Biochemist: The target is a GNAT family N-acetyltransferase from an unclassified Boseongicola, possibly just one domain of it.

Its sequence is: MHSSRPVSFAGADRLIVPWVAQRIGMAPEDFRECTAMGVRMGDELLCGVVFNEFRPARFGSSMQATIVQERPGWATRTTLRDMFRYPFEQMGVVRLWVSTSRRNRRARRLAERLGFRLEGVARRAWDGQTDAHILSMFPEECRWTDRGRGQENGKEVRAEAA

The starting binder is this nanobody: QVQLVETGGGLVQPGGSLRLSCAASGFTFSSSIMGWARQVPGKGLEWVSYIDSDGLRIYQDSVKGRFTISRDNAKSTVYLQMNSLKPEDTAVYYCATIEYGPGGEPSDFSWGQGTQVTVSS

Co-folded model of the target and the binder:
């Protein structure tokens, strides 16, 4: 039996990508080139995330995340650190962004609680009819990785701002 | 050669239960992803549930809480326990597998021949 604690994992994209796609009403192939991570408790998937739209660009890299939670309790200090280390430390992006339907208040609140900030509204971008809210996070804003918790240059940035 | 043989389909009343089984051979069952998909009349093929080699389970939203996937590596068999069946669960159910190649890349999907489940009064 697996642990009764939430645990992050990688390497199960063939399961997680279709699962995430189904939950948001997409075809799995619409993510194109992507990588997935999950959070499990024992044999149950609590949360899946798909990272795609990697842009190794001349202005710094960016990446999109799509996060779907099955139930609360997945988000611990450790699972969030692992989830955000992939884009910010392993891939080195300067910007991570998420998109949600303007009508999905629960998804927007989750993104804001994770530290994403609204940057704009993409008109009709969700499904051709509904506006999408675009939220983003920079590595120095992420409180889940060492960069965001920052003792860089001797400053304690986010622990004091609590 | 991969072989997947589904059994356990049949006719059942709404609210009833069925247990599907899939006997597998021709590959390393214990390291594979096993699952079920279904062909609903008038709709395309849709995945239902998958279970990975160390027991992680996923379910399509419409069956979560009603269906349970499990595996028995000693018997090279995967099961789908279907409870609280509804007429919209009527479909041909297929056992499926995904194998990984030597470098960890996925190699192919393989499917069984299917078993009919009919939920009707």
């Amino acid at each position: 039996m697996h642990s009764s604690r939430p645990v992050s994992f990688a390497g199960a994209d063939r399961l997680i990508v279709p699962w995430v796609a189904q939950r948001i009403g997409m075809a799995p192939e619409d993510f194109r080139e992507c990588t997935a991570m999950g959070v499990r408790m024992g044999d149950e998937l609590l949360c899946g995330v798909v990272f795609n739209e990697f842009r190794p660009a001349r202005f710094g890299s960016s990446m999109q995340a799509t996060i779907v939670q099955e139930r609360p309790g997945w988000a611990t200090r450790t699972t969030l650190r692992d989830m955000f280390r992939y884009p910010f430390e392993q891939m080195g992006v300067v910007r991570l962004w998420v998109s949600t339907s303007r009508r999905n208040r629960r998804a927007r609140r989750l993104a804001e609680r994770l530290g994403f900030r609204l940057e704009g509204v993409a008109r009709r971008a969700w499904d051709g009819q509904t506006d999408a809210h675009i939220l983003s996070m920079f590595p120095e804003e992420c409180r889940w990785t060492d960069r965001g918790r920052g003792q860089e240059n001797g400053k304690e940035v986010r622990a004091e701002a609590a | 050669q991969v072989q997947l043989v589904e059994t356990g389909g049949g006719l059942v009343q709404p609210g009833g239960s069925l247990r599907l089984s899939c006997a597998a051979s021709g590959f390393t069952f214990s390291s594979s992803i096993m699952g079920w998909a279904r062909q609903v009349p008038g709709k395309g093929l849709e995945w239902v549930s998958y279970i990975d080699s160390d027991g992680l389970r996923i379910y399509q939203d419409s069956v979560k809480g009603r269906f349970t996937i499990s595996r028995d590596n000693a018997k090279s068999t995967v099961y789908l326990q279907m409870n609280s069946l509804k007429p919209e669960d009527t479909a041909v159910y297929y056992c499926a597998t995904i194998e990984y190649g030597p470098g960890g890349e996925p190699s192919d999907f393989s499917w069984g021949q299917g078993t009919q489940v009919t939920v009707s009064s």

Where is the site?

Structural biologist: The structures and outcomes here all come from computation, not experiment. With each chain numbered sequentially, the site centres on the target's helical residues Arg14, Leu15, Pro18, Trp19, Gln22 and Arg23, and extends to its strand residues Phe9, Arg40 and Leu45 and loop residue Asp43. The nanobody's CDR2 spans Leu15 and Asp43, CDR3 meets Arg14, and the framework lies along the helix.

Biochemist: What does Ile98→Met do in the binder's CDR3?

Structural biologist: Predicted binding is reduced. Ile98 rests against target Arg14, and the methionine design has no dependable pose. A flexible chain may support that contact less well than a branched one.

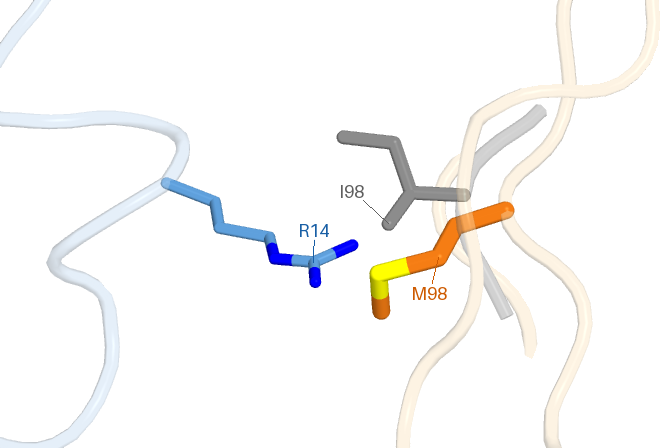
Ile98→Met beside target Arg14, with the old side chain gray, the new one orange and target residues blue. In every panel, a dashed line is a polar contact in that particular model; the text follows the consensus of the predictions, so the two can differ.

Biochemist: And Ile98→Val?

Structural biologist: Predicted affinity is much lower. Valine keeps the branching but is a carbon smaller, so it may fall short of target Arg14, though the binder's placement is too uncertain to tell.

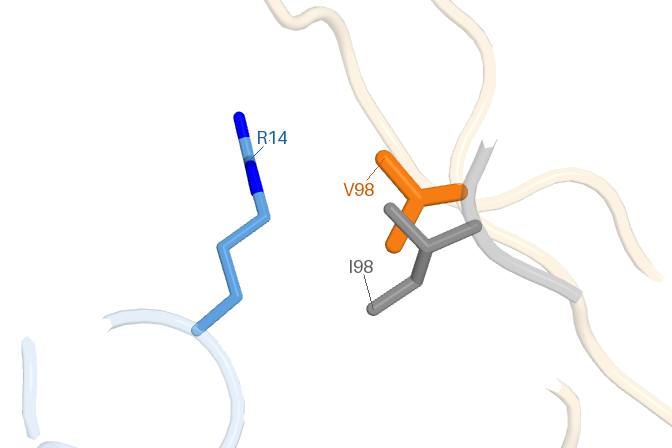
Ile98→Val with target Arg14.

Biochemist: What about Ile98→Trp?

Structural biologist: Predicted binding is greatly reduced. No reliable pose emerges, but the large ring could crowd target Arg14. Together, these substitutions suggest that isoleucine's particular shape matters more than hydrophobicity alone.

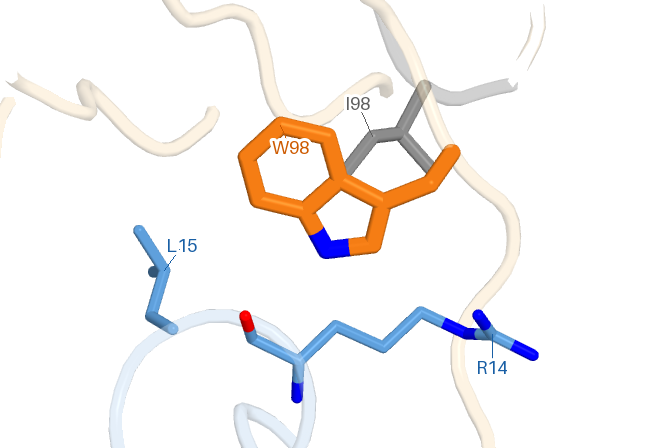
Ile98→Trp with target Arg14 and Leu15.

Biochemist: How does Arg57→His fare in CDR2?

Structural biologist: It gives much lower predicted affinity. Binder Arg57 lies against target Asp43, forming a salt bridge and a hydrogen bond between their backbones. Histidine's contacts are unresolved, but being shorter and mostly neutral, it probably cannot replace that charge pair.

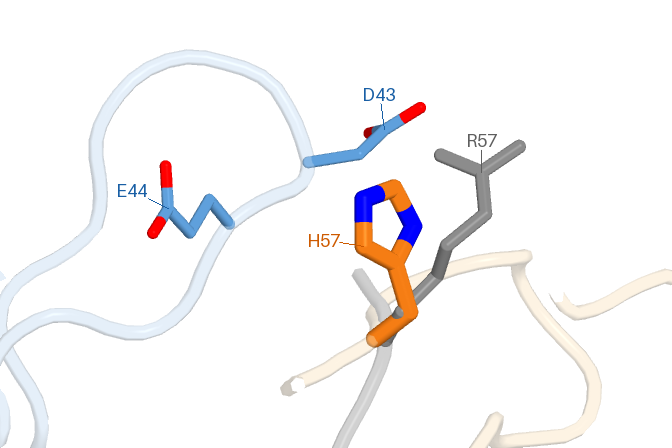
Arg57→His with target Asp43 and Glu44.

Biochemist: And Gly55→Met, in the same loop?

Structural biologist: Predicted binding is reduced. Gly55 only grazes target Arg40 and Asp43. The new design cannot be placed reliably, but a long nonpolar chain seems a poor match for that charged edge.

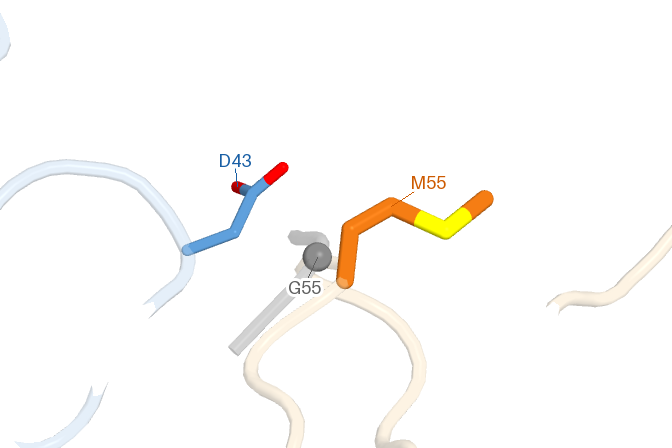
Gly55→Met with target Asp43.

Biochemist: What happens with Pro106→Ile in CDR3?

Structural biologist: Predicted affinity is far lower. Pro106 leans on target Arg14, and its ring may also hold the binder's loop in shape. Isoleucine lacks that constraint, and its position is uncertain.

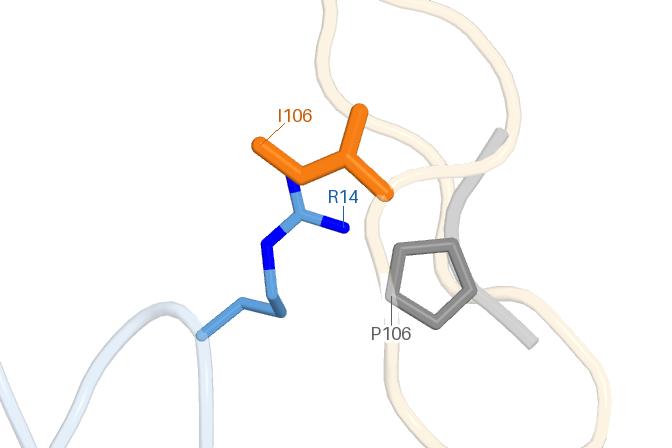
Pro106→Ile, overlaid on the earlier design's pose, with target Arg14.

Biochemist: And Arg57→Ile?

Structural biologist: Predicted binding is sharply reduced. There is no trustworthy pose, but isoleucine cannot form a salt bridge with target Asp43. As with histidine, the likely problem is losing a long, positive side chain.

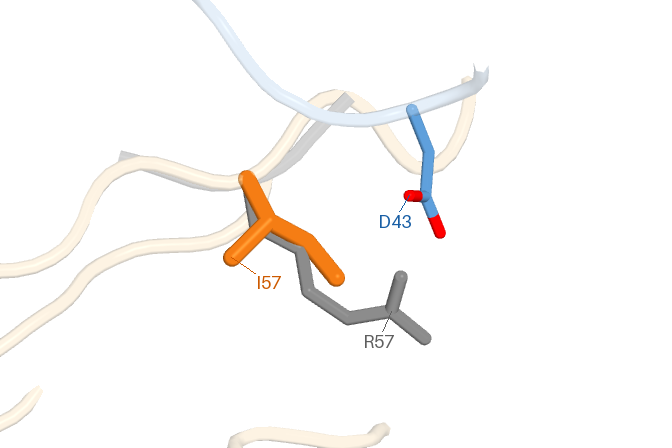
Arg57→Ile with target Asp43.

Biochemist: What does Tyr50→Met do in CDR2?

Structural biologist: Predicted binding is improved. Tyrosine contacts target Leu15, while methionine keeps that contact and also reaches Pro18. A pliable nonpolar chain may fit this hydrophobic helix face better than a rigid ring. This replaces the starting nanobody as the best design so far.

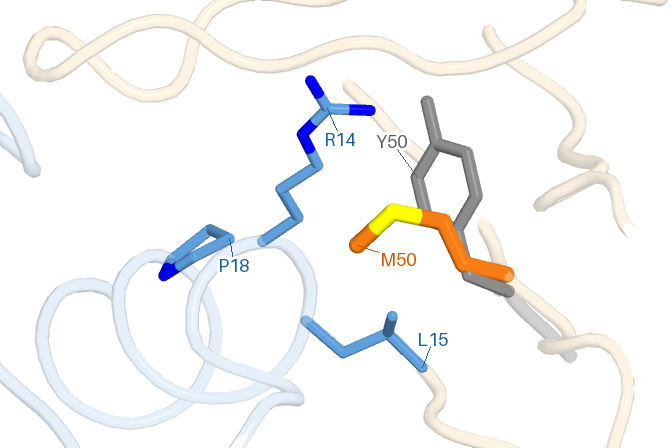
Tyr50→Met with target Arg14, Leu15 and Pro18.

Biochemist: On that background, what about Ile33→Leu, Leu56→Gln and Tyr100→Arg?

Structural biologist: Predicted affinity is much lower. Beforehand, CDR1's Ile33 touches target Arg14 and Leu15, binder Leu56 nestles among target Phe9, Arg40 and Leu45, and binder Tyr100 meets Arg14. The new arrangement is unclear. Glutamine may be too polar for its pocket, and arginine may repel Arg14, but no single substitution can be blamed.

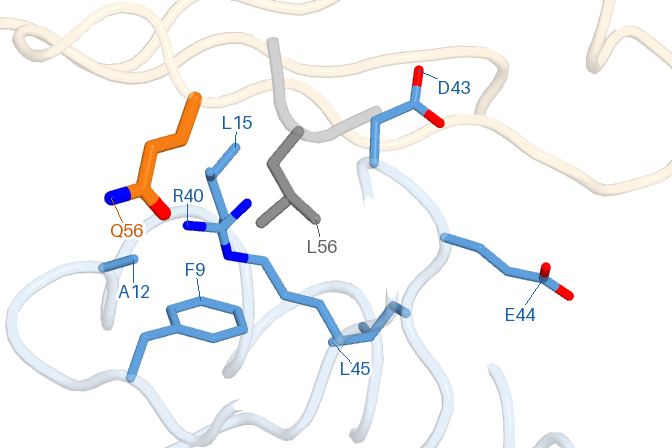
Leu56→Gln with surrounding target residues, including Phe9, Leu15, Arg40 and Leu45.

Biochemist: How about Arg57→Lys, Pro102→Arg and Gly104→Glu?

Structural biologist: Predicted affinity is higher. Lys57 preserves the backbone hydrogen bond and salt bridge with target Asp43, consistent with a preference for positive charge there. In CDR3, Pro102 and Gly104 have no consistent target contact, whereas Arg102 brushes target Arg14, Val17 and Cys34, and Glu104 rests on target Pro28. Binder Leu56 also gains contact with Leu15. The wider footprint may help, though the credit cannot be divided. All three substitutions join Met50 in the best design so far.

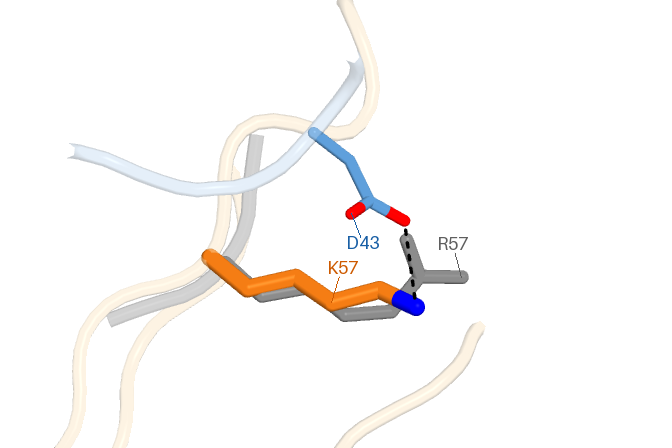
Arg57→Lys with target Asp43.

Biochemist: And Ile51→Phe in CDR2?

Structural biologist: Predicted binding is essentially unchanged. Either residue merely skims target Leu15. Elsewhere, binder Asp54 gains a backbone hydrogen bond to target Arg40 while binder Met50 loses its Leu15 contact, and these may offset each other. The best design so far keeps Ile51.

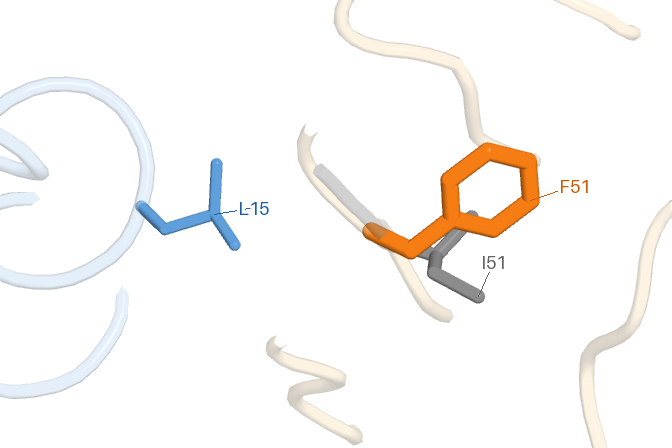
Ile51→Phe with target Leu15.

Biochemist: What comes of Met50→Arg, Lys57→Ser and Arg102→Ser?

Structural biologist: Predicted binding is greatly reduced. Without a dependable pose, I can only reason from the old contacts. Arginine puts a charge where Met50 meets the target's nonpolar Leu15, Ser57 cannot keep the salt bridge to target Asp43, and Ser102 has little reach. Any of these could contribute.

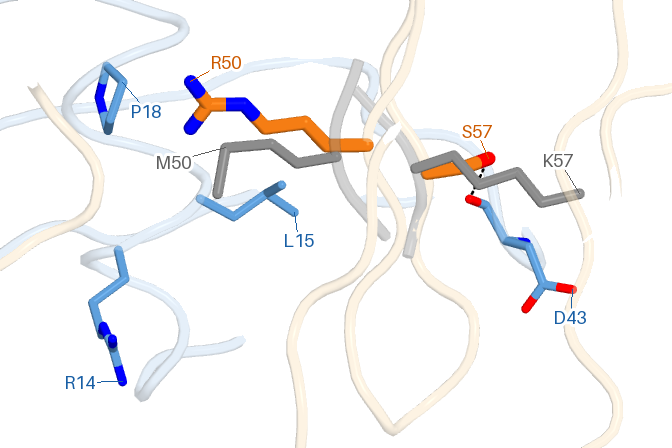
Lys57→Ser and Met50→Arg with target Arg14, Leu15, Pro18 and Asp43.

Biochemist: And Ile51→Phe with Tyr59→Ser and Ile98→Lys?

Structural biologist: That design has far lower predicted affinity. Binder Tyr59 makes a backbone hydrogen bond to target Arg23, and Ile98 contacts Arg14, but their replacements cannot be located with confidence. Since Phe51 alone makes little difference, suspicion falls on the others: lysine may repel Arg14, and losing the tyrosine ring may loosen CDR2.

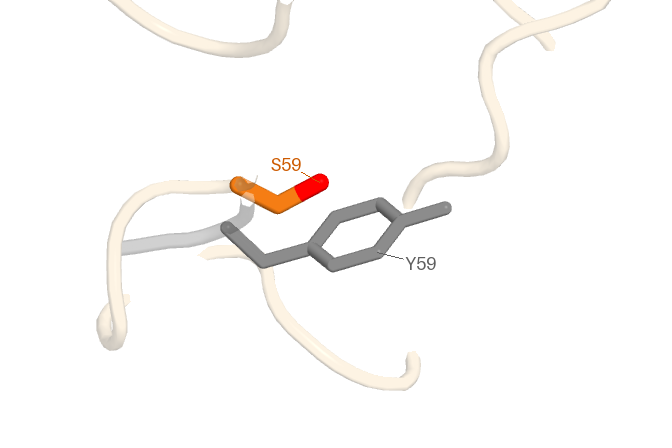
Tyr59→Ser, with no target residue near enough to be drawn.

Biochemist: What does Gly55→Asn do?

Structural biologist: Predicted binding is improved. Where glycine hardly reaches the target, asparagine sits against Asp43 and hydrogen bonds to it. Binder Asp54 also gains a backbone hydrogen bond to target Arg40. Unlike methionine, asparagine offers a short, polar hydrogen bond donor, which plausibly suits the target's aspartate. Asn55 is carried into the best design so far.

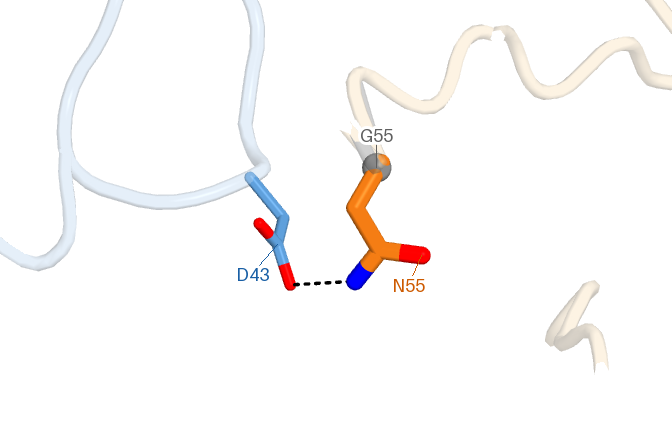
Gly55→Asn with target Asp43.

Biochemist: How do Asp52→Met, Asn55→Asp and Leu56→Ile fare together?

Structural biologist: Predicted affinity is much lower. Before the change, binder Asp52 touches target Leu15, Asn55 bonds to Asp43, and Leu56 fits among target Phe9, Leu15, Arg40 and Leu45. Afterwards the pose is uncertain. Asp55 could repel Asp43, and the other two could disturb the fit around Leu15, but their effects are not separable.

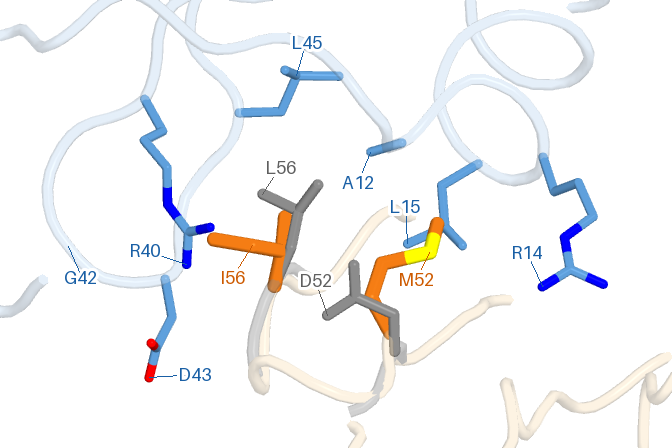
Leu56→Ile and Asp52→Met, overlaid on the earlier design's pose, with target residues including Leu15, Arg40, Asp43 and Leu45.

Biochemist: What about Ile51→Val, Ile58→Thr and Arg102→Tyr?

Structural biologist: Predicted binding is reduced. Val51 still only skims target Leu15, and Thr58 keeps isoleucine's contacts with target Leu15, Trp19 and Leu45, although it is more polar. In the best design so far, Arg102 hydrogen bonds to the backbone of target Arg32, whereas tyrosine finds no lasting partner. Binder Ile33 also loses Leu15, and framework Trp47 stops resting on target Trp19 and Gln22, while gaining a backbone hydrogen bond to Gln22. Poorer hydrophobic cover and the lost Arg32 bond may both matter.

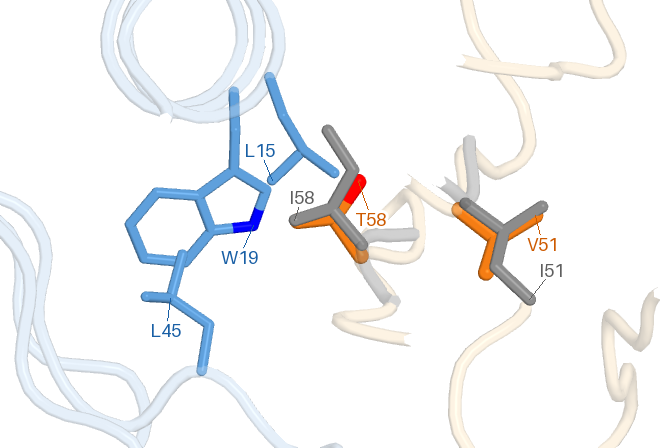
Ile58→Thr and Ile51→Val with target Leu15, Trp19 and Leu45.

Biochemist: Which design is best overall?

Structural biologist: The one carrying Tyr50→Met, Gly55→Asn, Arg57→Lys, Pro102→Arg and Gly104→Glu. Its predicted affinity is much higher than the starting nanobody's, and its interface is modelled with confidence.

Its sequence is: QVQLVETGGGLVQPGGSLRLSCAASGFTFSSSIMGWARQVPGKGLEWVSMIDSDNLKIYQDSVKGRFTISRDNAKSTVYLQMNSLKPEDTAVYYCATIEYGRGEEPSDFSWGQGTQVTVSS

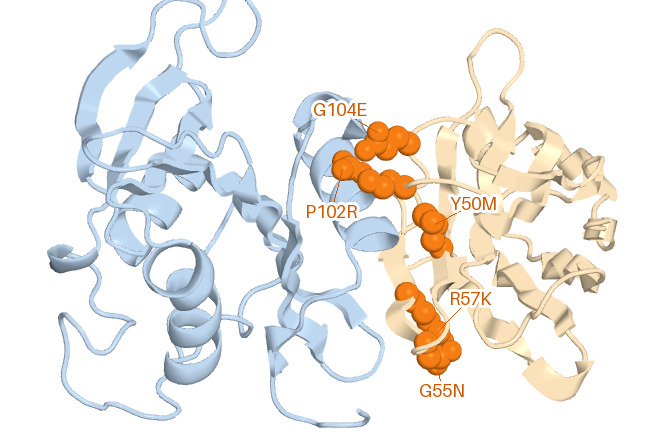
The whole final complex, with the target pale blue, the binder pale orange and side chains that differ from the start as orange spheres.

Biochemist: So what does this target want from a binder?

Structural biologist: The predictions favor nonpolar cover over target Leu15 and its neighbours, supplied by binder Met50, Leu56 and Ile58, with Ile33 and Trp47 alongside. At target Asp43, they favor a small hydrogen bond donor at binder position 55 and a long, positive residue at 57, although the final model shows Lys57's backbone bond and close contact without the salt bridge. Beside target Arg14, they favor keeping binder Ile98 and Pro106.

Binder Tyr59, Gln60 and Asp61 hold the helix at target Gln22 and Arg23, and binder Lys64 pairs with target Glu44. Arg102 and Glu104 extend CDR3 to target Arg32 and Glu29 in the final model, though neither is assessed alone.

The predictions argue against reshaping position 98, removing the positive charge at 57 or putting a long nonpolar chain at 55. More tentatively, since the evidence comes from combined substitutions, they discourage making the cover over Leu15 more polar, or adding positive charge at 98 or 100 beside Arg14, or negative charge beside Asp43.